Scientist: The target is tRNA pseudouridine synthase C from Spirochaetaceae, or possibly one domain of it: MLYSNSINEMEKGFMDQEKIEILWQDEYLAIINKPAELIIHASAISRDRDTLIRRLRNQFENPPIPVHRLDRPVSGVIVAAFDSDSAACLSKAFREGEVHKNYIAIVRGHLKGEGLIDLPLKNERSGEMQESRTTYRHLADIELPLSSRKYPTSRYSLVMASPETGRYHQIRRHLARMGYPIVGDTSHGDSYCNHQFEENFGVRGLMLHSHSVCLKHPHREETVQLESPLRMEMQNICRQFHWSSSLF

The starting design is a 69-residue minibinder: RRRRRRRILQRFLDFLENYDDGDDDELEDFFFMYLSLFLSSAGSEEEERRFRRAFREFRRRRRRRRARR

Structure prediction before any mutation:
């Protein structure tokens, strides 16, 4: 059994690097499921050879190009275009707020109800404050008898976040500014609470998933709407917390 | 593959013609993505230089337009 398990682990690692799941496609665009911890593309600063673009290049004769971003640790829906007209049209639609997106997040604390976070965010490259708007809705919460910092219990919430704009780390920064940092966020969260979460529940990583997208097709009078199931780490937490998959 | 590289280069050039006034960060993302699609195969140095030249020219024209406003 031990030898067999080691071989299976090697094969799984190889297969994960080779295949990106395609949720839906036609001749103009693809809706793909980005795995967590994969950057979109290499840059002058990054030397990572395993990127979403590289995997798409290997999977398609005419590979589609992503028209928007997800942060490296974020999983879920990405829209990619097969031709230049579609890419330009779709990227503009994202910029102009014409694409409706829903994310699922697990945050520290009890974030109840629903609301709008209308709070400009600084573009670190330009220094410019940029309009940034995120709506949110409570889906579920839990309070556990596990002391945390100055509190006798630990509180978590499952939240749907719907950005109206697409700024760098927008959902992460907005939720942190509200006092409800996303679990596993190493840039905007609490490192002590992140380590405690991993120790208590056995999962790591940013608990943020691009769950659904709804957009107008670039060439047809129709709507494209797709969902990506939560990645396994987030499903695991939902099971441990008794949060039904029907909530989202 | 030589036909694939030609398609990627042409897609990039066509994208630049269709691209509106998005920000510089978005434009750089697209440049690196198209370049990454192209460089996955043994592309010619001349074709890579064409990618980079086209992008530099586009950025120069865009910067001039923005400076005049």
């Amino acid at each position: 059994m031990l030898y067999s398990n080691s071989i299976n682990e090697m094969e799984k690692g190889f297969m994960d690097q080779e295949k990106i799941e395609i949720l839906w496609q036609d001749e103009y665009l693809a809706i793909i499921n980005k795995p967590a911890e994969l950057i979109i593309h290499a840059s002058a600063i990054s030397r990572d050879r395993d990127t979403l673009i590289r995997r798409l290049r290997n999977q398609f004769e005419n590979p589609p190009i992503p028209v928007h971003r997800l942060d490296r640790p974020v999983s879920g829906v990405i829209v990619a275009a097969f031709d230049s007209d579609s890419a330009a049209c779709l990227s503009k639609a994202f910029r102009e707020g014409e694409v409706h997106k829903n994310y699922i997040a697990i945050v520290r604390g009890h974030l109840k109800g629903e609301g709008l976070i209308d709070l400009p965010l600084k573009n670190e490259r330009s220094g410019e404050m940029q309009e940034s708007r995120t709506t949110y809705r409570h889906l579920a919460d839990i309070e556990l008898p596990l002391s945390s910092r100055k509190y006798p219990t630990s509180r978590y919430s499952l939240v749907m976040a719907s950005p109206e704009t697409g700024r760098y780390h927008q959902i992460r920064r907005h939720l942190a500014r509200m006092g409800y940092p996303i679990v596993g966020d190493t840039s905007h969260g609490d490192s002590y609470c992140n380590h405690q979460f991993e120790e208590n529940f056995g999962v790591r990583g940013l608990m943020l998933h691009s769950h659904s997208v709804c957009l107008k097709h670039p060439h047809r009078e129709e709507t494209v709407q797709l969902e990506s199931p939560l990645r396994m780490e987030m499903q695991n937490i939902c099971r441990q917390f008794h949060w039904s998959s029907s909530l989202f | 593959r030589r036909r694939r590289r030609r398609r990627i280069l042409q897609r990039f050039l066509d994208f630049l013609e269709n691209y509106d006034d998005g920000d510089d960060d978005e434009l750089e993302d697209f440049f690196f993505m198209y370049l990454s699609l192209f460089l996955s195969s043994a592309g010619s140095e001349e074709e890579e230089r064409r990618f980079r030249r086209a992008f530099r020219e586009f950025r120069r024209r865009r910067r001039r337009r923005r400076a005049r406003r």

Where does it sit?

Colleague: Its first helix lies along target residues R57 to P63 and A81 to A88. After a loop, its second helix covers the target's hydrophobic I53, I65, P66 and V67, with acidic side chains reaching target R69, R95 and R125. Every structure and outcome here is a model's prediction, plausible but untested by experiment. Each variant is compared with the reference, the best design so far.

Scientist: What do F15Y, E26K and D29E do to the binder?

Colleague: They underperform badly in silico, with no reliable placement on the target. In the reference, F15 rests on target A87 and A88, while E26 and D29 form salt bridges with target R95 and R69. Lysine facing arginine could be repulsive, but the mutations cannot be judged separately.

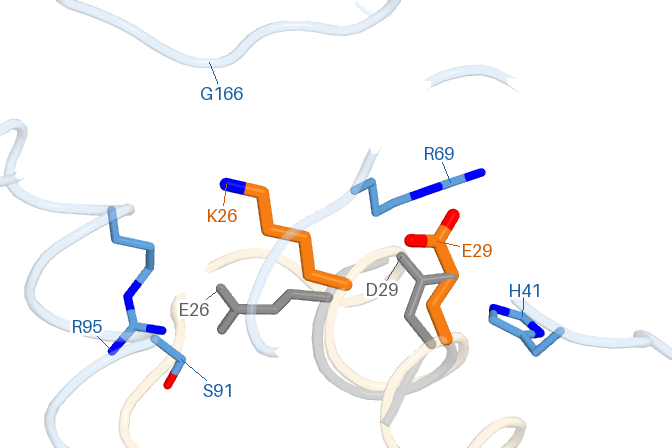
D29E and E26K overlaid on the reference pose near target H41, R69 and R95, with old side chains gray, new ones orange and target residues blue. These views use one predicted model apiece and draw its polar contacts as dashes; the text counts only contacts that most of the models share.

Scientist: And E26D alone?

Colleague: It is predicted to be very harmful, again leaving the binding mode unresolved. Aspartate keeps the charge but is one carbon shorter, so reaching target R95 may require glutamate's length.

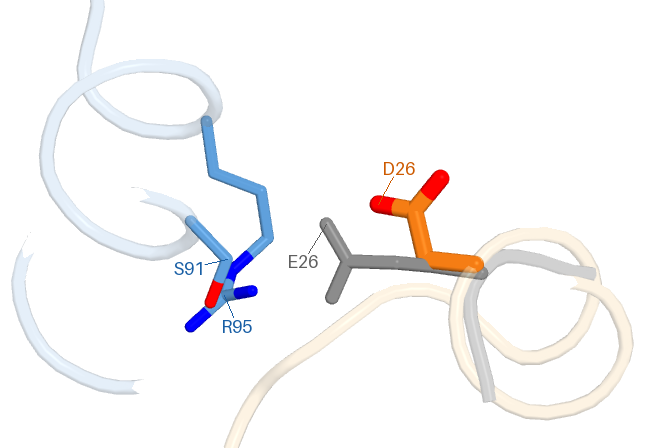
E26D overlaid on the reference pose beside target S91 and R95.

Scientist: How about G22Y, in the loop?

Colleague: The modelled interface deteriorates sharply. Tyrosine only grazes target R95, as glycine does, while binder F15 leaves target A87 and A88 and binder D20 leaves target K92. The loop may need glycine's small size or flexibility.

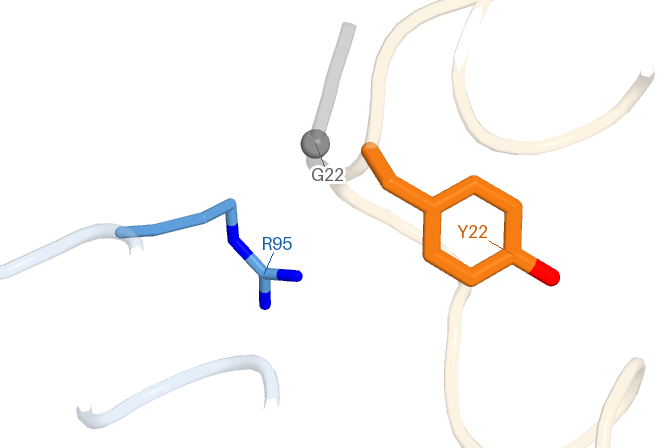
G22Y near target R95.

Scientist: What about N18V, S36E and S41D?

Colleague: This variant outperforms in silico and becomes the reference. In the first helix, V18 settles on target A88, which asparagine only brushes. In the second, S36 already touches target I53, but the longer E36 also reaches A42 and T51, hydrogen bonding to T51 and the A42 backbone. D41 comes just within reach of target R57. The gain belongs to the set as a whole.

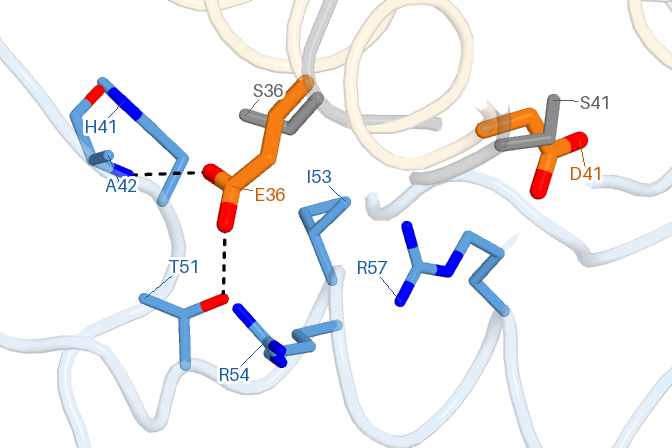
S36E and S41D with target A42, T51, I53 and R57.

Scientist: What happens with F30Q, F32L and M33W in the second helix?

Colleague: The combination underperforms in silico. Q30 trades phenylalanine's packing against target V67 and S91 for a hydrogen bond to the P66 backbone. L32 still touches target H41, and W33 extends methionine's contacts to target H68 and R69. Binder E28 loses its salt bridge with target R125. Removing the ring at 30 is one possible cause.

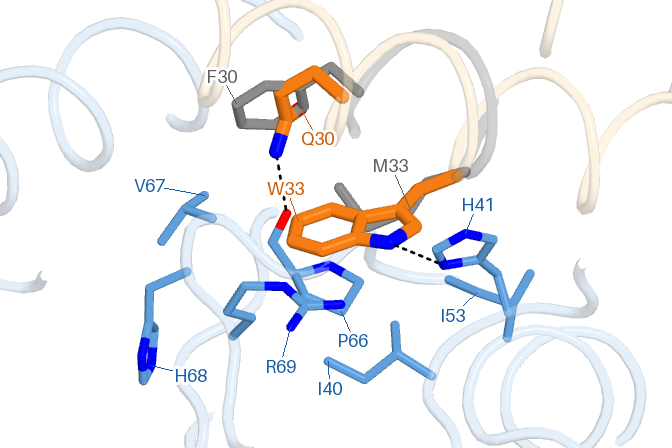
M33W and F30Q among target H41, P66, V67, H68 and R69.

Scientist: And M33W by itself?

Colleague: It is predicted to be harmless, though no gain, so methionine stays. Tryptophan keeps the contacts with target I53, I65 and P66 and hydrogen bonds to H41, but binder D29 loses its own bond to that histidine. These effects may cancel. The previous decline therefore seems to involve F30Q or F32L.

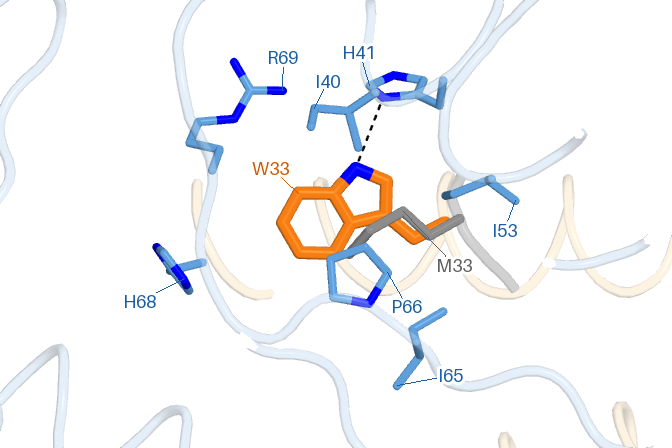
M33W with target H41, I53, I65 and P66.

Scientist: What does E26W do?

Colleague: The modelled interface deteriorates. Tryptophan gives up the salt bridge with target R95 and lies against V67, H68 and R69 instead, while binder V18 loses target A88. The new packing apparently cannot replace a well-placed charge.

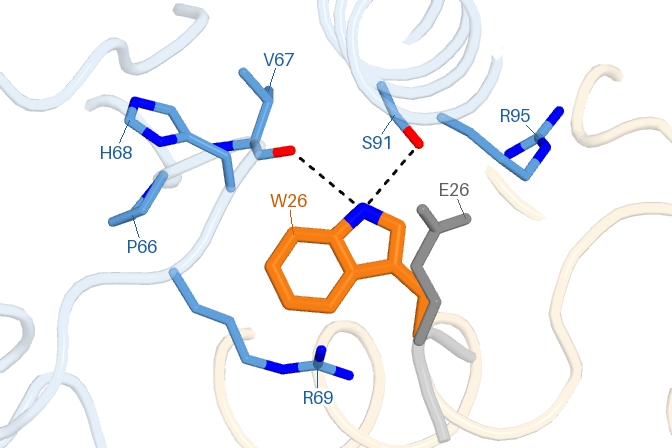
E26W with target V67, H68, R69 and R95.

Scientist: How do G22D, M33Q and E36K fare?

Colleague: They are predicted to be severely harmful, and the binder finds no dependable position. The loop loses its glycine, a polar amide replaces the methionine facing target I53 and I65, and lysine replaces the glutamate that bonds to target A42 and T51. Any of these could matter.

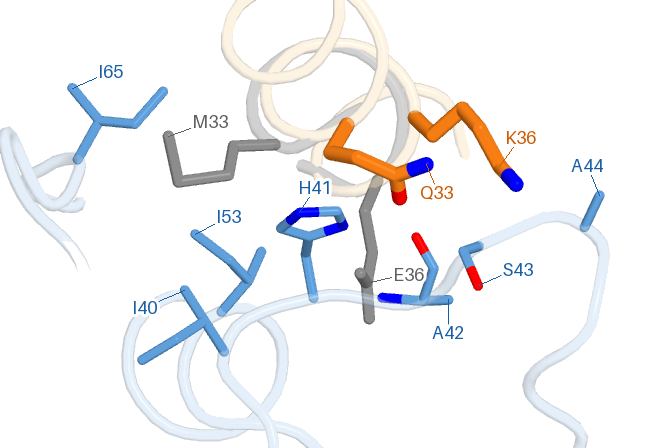
M33Q and E36K overlaid on the reference pose near target A42, I53 and I65.

Scientist: And F30H, M33K and L37F?

Colleague: This variant underperforms by a wide margin in silico. H30 makes no lasting contact where phenylalanine covers target V67 and S91. K33 bonds to the target's P66 backbone but brings a charge beside I53 and I65, which is probably costly. F37 keeps leucine's contacts with target I53 and P63, while binder R4 lets go of target R57.

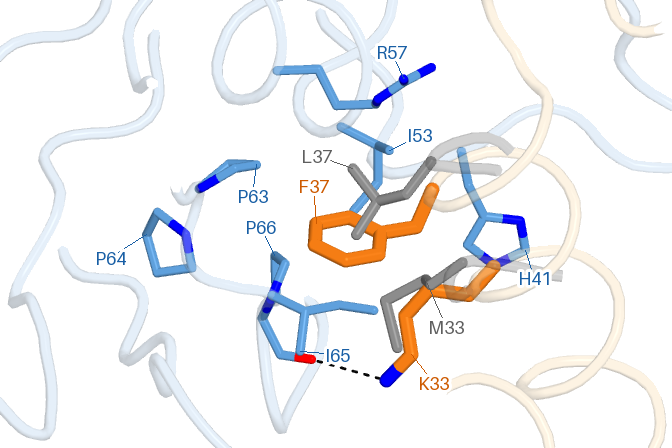
M33K and L37F with target I53, R57, P63, I65 and P66.

Scientist: What comes of D20P, M33W and S40L?

Colleague: The modelled interface is about as good as before, so the reference stands. In the loop, P20 meets target A88, K92 and R95, where aspartate has no stable partner. L40 lies against target I53, R54 and R57, whereas serine only skims R57. With W33 present, binder D29 again loses its bond to target H41. The added contacts bring no net benefit.

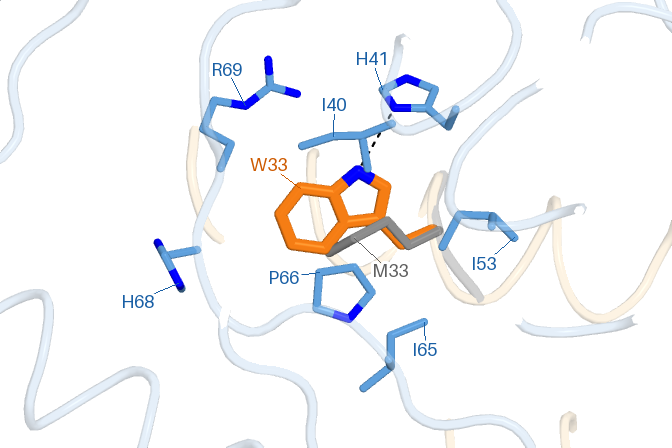
M33W among target H41, I53, P66 and R69.

Scientist: What about D21A, G22A and F30L?

Colleague: Together they are predicted to be harmful. A21 remains at the fringe of target R95, and A22 now rests against it. L30, however, gives up target V67 and S91 and only brushes P66. Leucine may be too small for that space, though the loop mutations could also contribute.

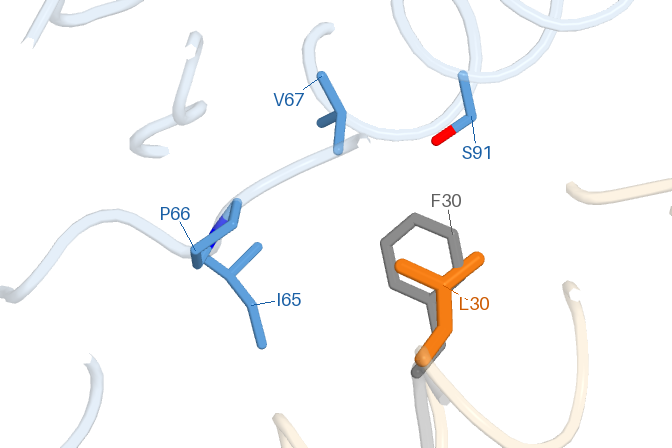
F30L beside target P66, V67 and S91.

Scientist: And G22W?

Colleague: It underperforms heavily in silico. Tryptophan reaches target S91, but binder F15 comes off target A87 and A88, just as with G22Y. A bulky residue in this loop seems to disturb the first helix.

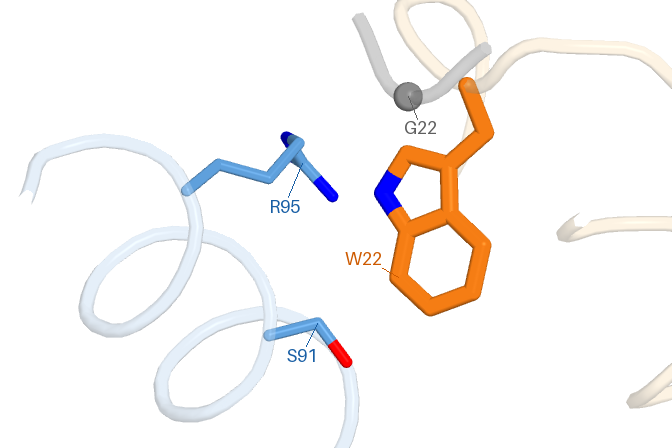
G22W near target S91 and R95.

Scientist: How do R11H, E26Q and Y34I compare?

Colleague: The modelled interface deteriorates greatly. In the first helix, R11 hydrogen bonds to target N62 and the backbones of P63, A81 and F82. The shorter histidine loses these bonds and touches only target D83 and S84. Q26 still hydrogen bonds to target R95 but lacks the charge for a salt bridge, and I34 keeps tyrosine's contact with target I65. The polar losses are the likelier explanation.

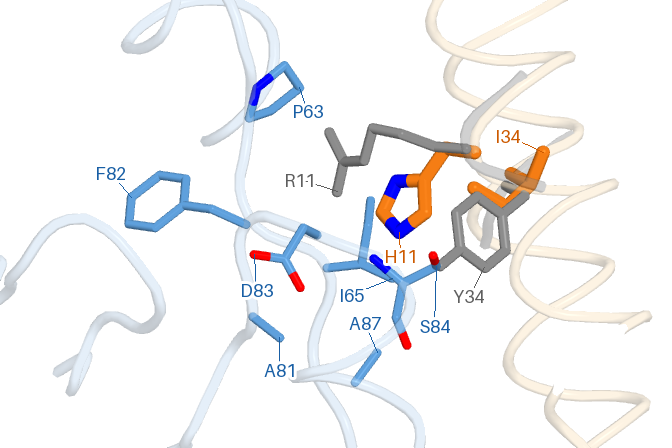
R11H and Y34I with target P63, I65, A81, F82 and S84.

Scientist: What does S40L do on its own?

Colleague: It is predicted to be helpful and joins the reference. Leucine lies against target R54 and R57, and its backbone hydrogen bonds to R57. Arginine's long hydrocarbon stem plausibly offers a surface that serine is too small to cover. D20P and M33W may mask this benefit in the earlier combination.

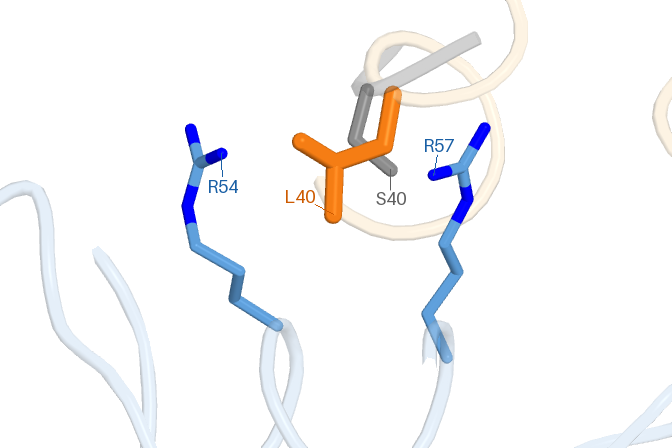
S40L beside target R54 and R57.

Scientist: And D14S, V18F and M33H?

Colleague: In silico, they underperform drastically. S14, like aspartate, only grazes target S84. F18 touches target S84 and D85 instead of valine's partner, A88. H33 keeps methionine's neighbours and bonds to the target's P66 backbone, while binder D29 loses its bond to target H41. A polar ring may suit this hydrophobic patch poorly, but the contacts don't fully explain so large a drop.

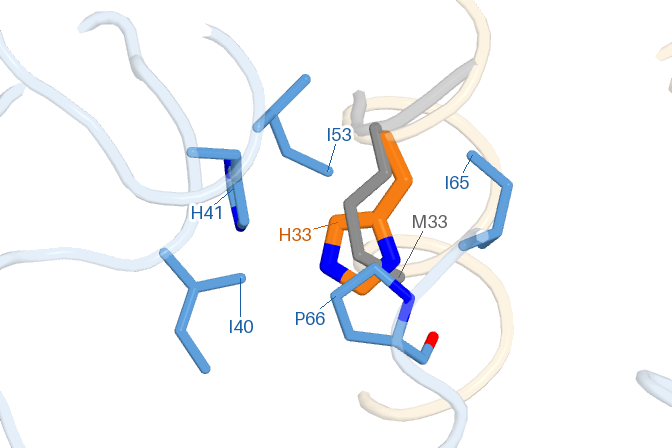
M33H with target H41, I53, I65 and P66.

Scientist: What about D14R?

Colleague: It is predicted to be neutral and is not kept. Arginine rests against target S84 and forms a salt bridge with D85, where aspartate makes little contact. An ion pair at the edge of an interface may gain little over interacting with water.

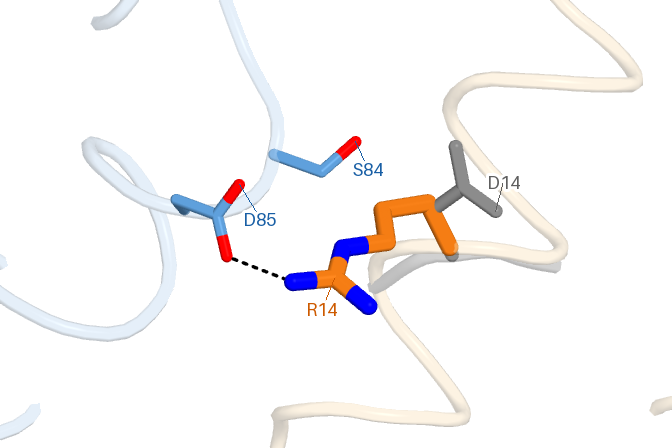
D14R with target S84 and D85.

Scientist: Which design is best overall?

Colleague: The one carrying N18V, S36E, S40L and S41D, which outperforms the start in silico and has a confidently modelled interface: RRRRRRRILQRFLDFLEVYDDGDDDELEDFFFMYLELFLLDAGSEEEERRFRRAFREFRRRRRRRRARR

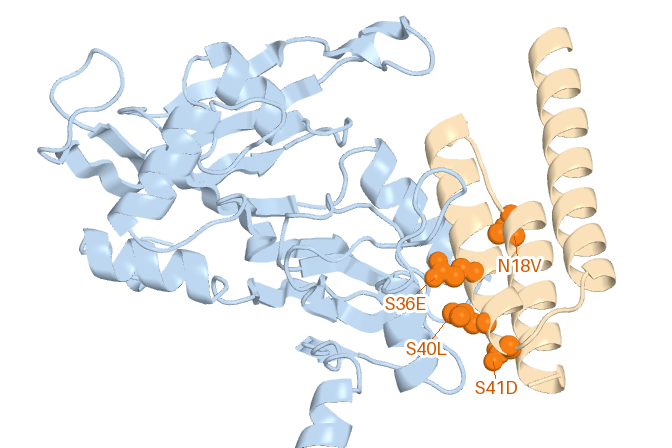
The final complex, with the target pale blue, the binder pale orange and side chains that differ from the start as orange spheres.

Scientist: So what does this target want from a binder?

Colleague: The predictions favor a hydrophobic centre, with binder F30, M33, Y34 and L37 covering target I53, P63, I65, P66 and V67. Tryptophan is tolerated at 33, and leucine at 40 extends the cover to target R54 and R57. Binder F15 and V18 rest on the target's A87 and A88 patch.

Around that centre, they favor polar side chains with the right reach: arginine at binder 11 for the target's backbone, glutamate at 26 for target R95, and glutamate at 36 for target A42 and T51. The best design also pairs binder D25 and E28 with target R125, D29 with target R69, and D41 with target R57.

They argue against shortening or replacing E26 and against bulk at G22. Less certainly, since these mutations only appear in combinations, they disfavor replacing R11 or F30 and putting glutamine, lysine or histidine at 33.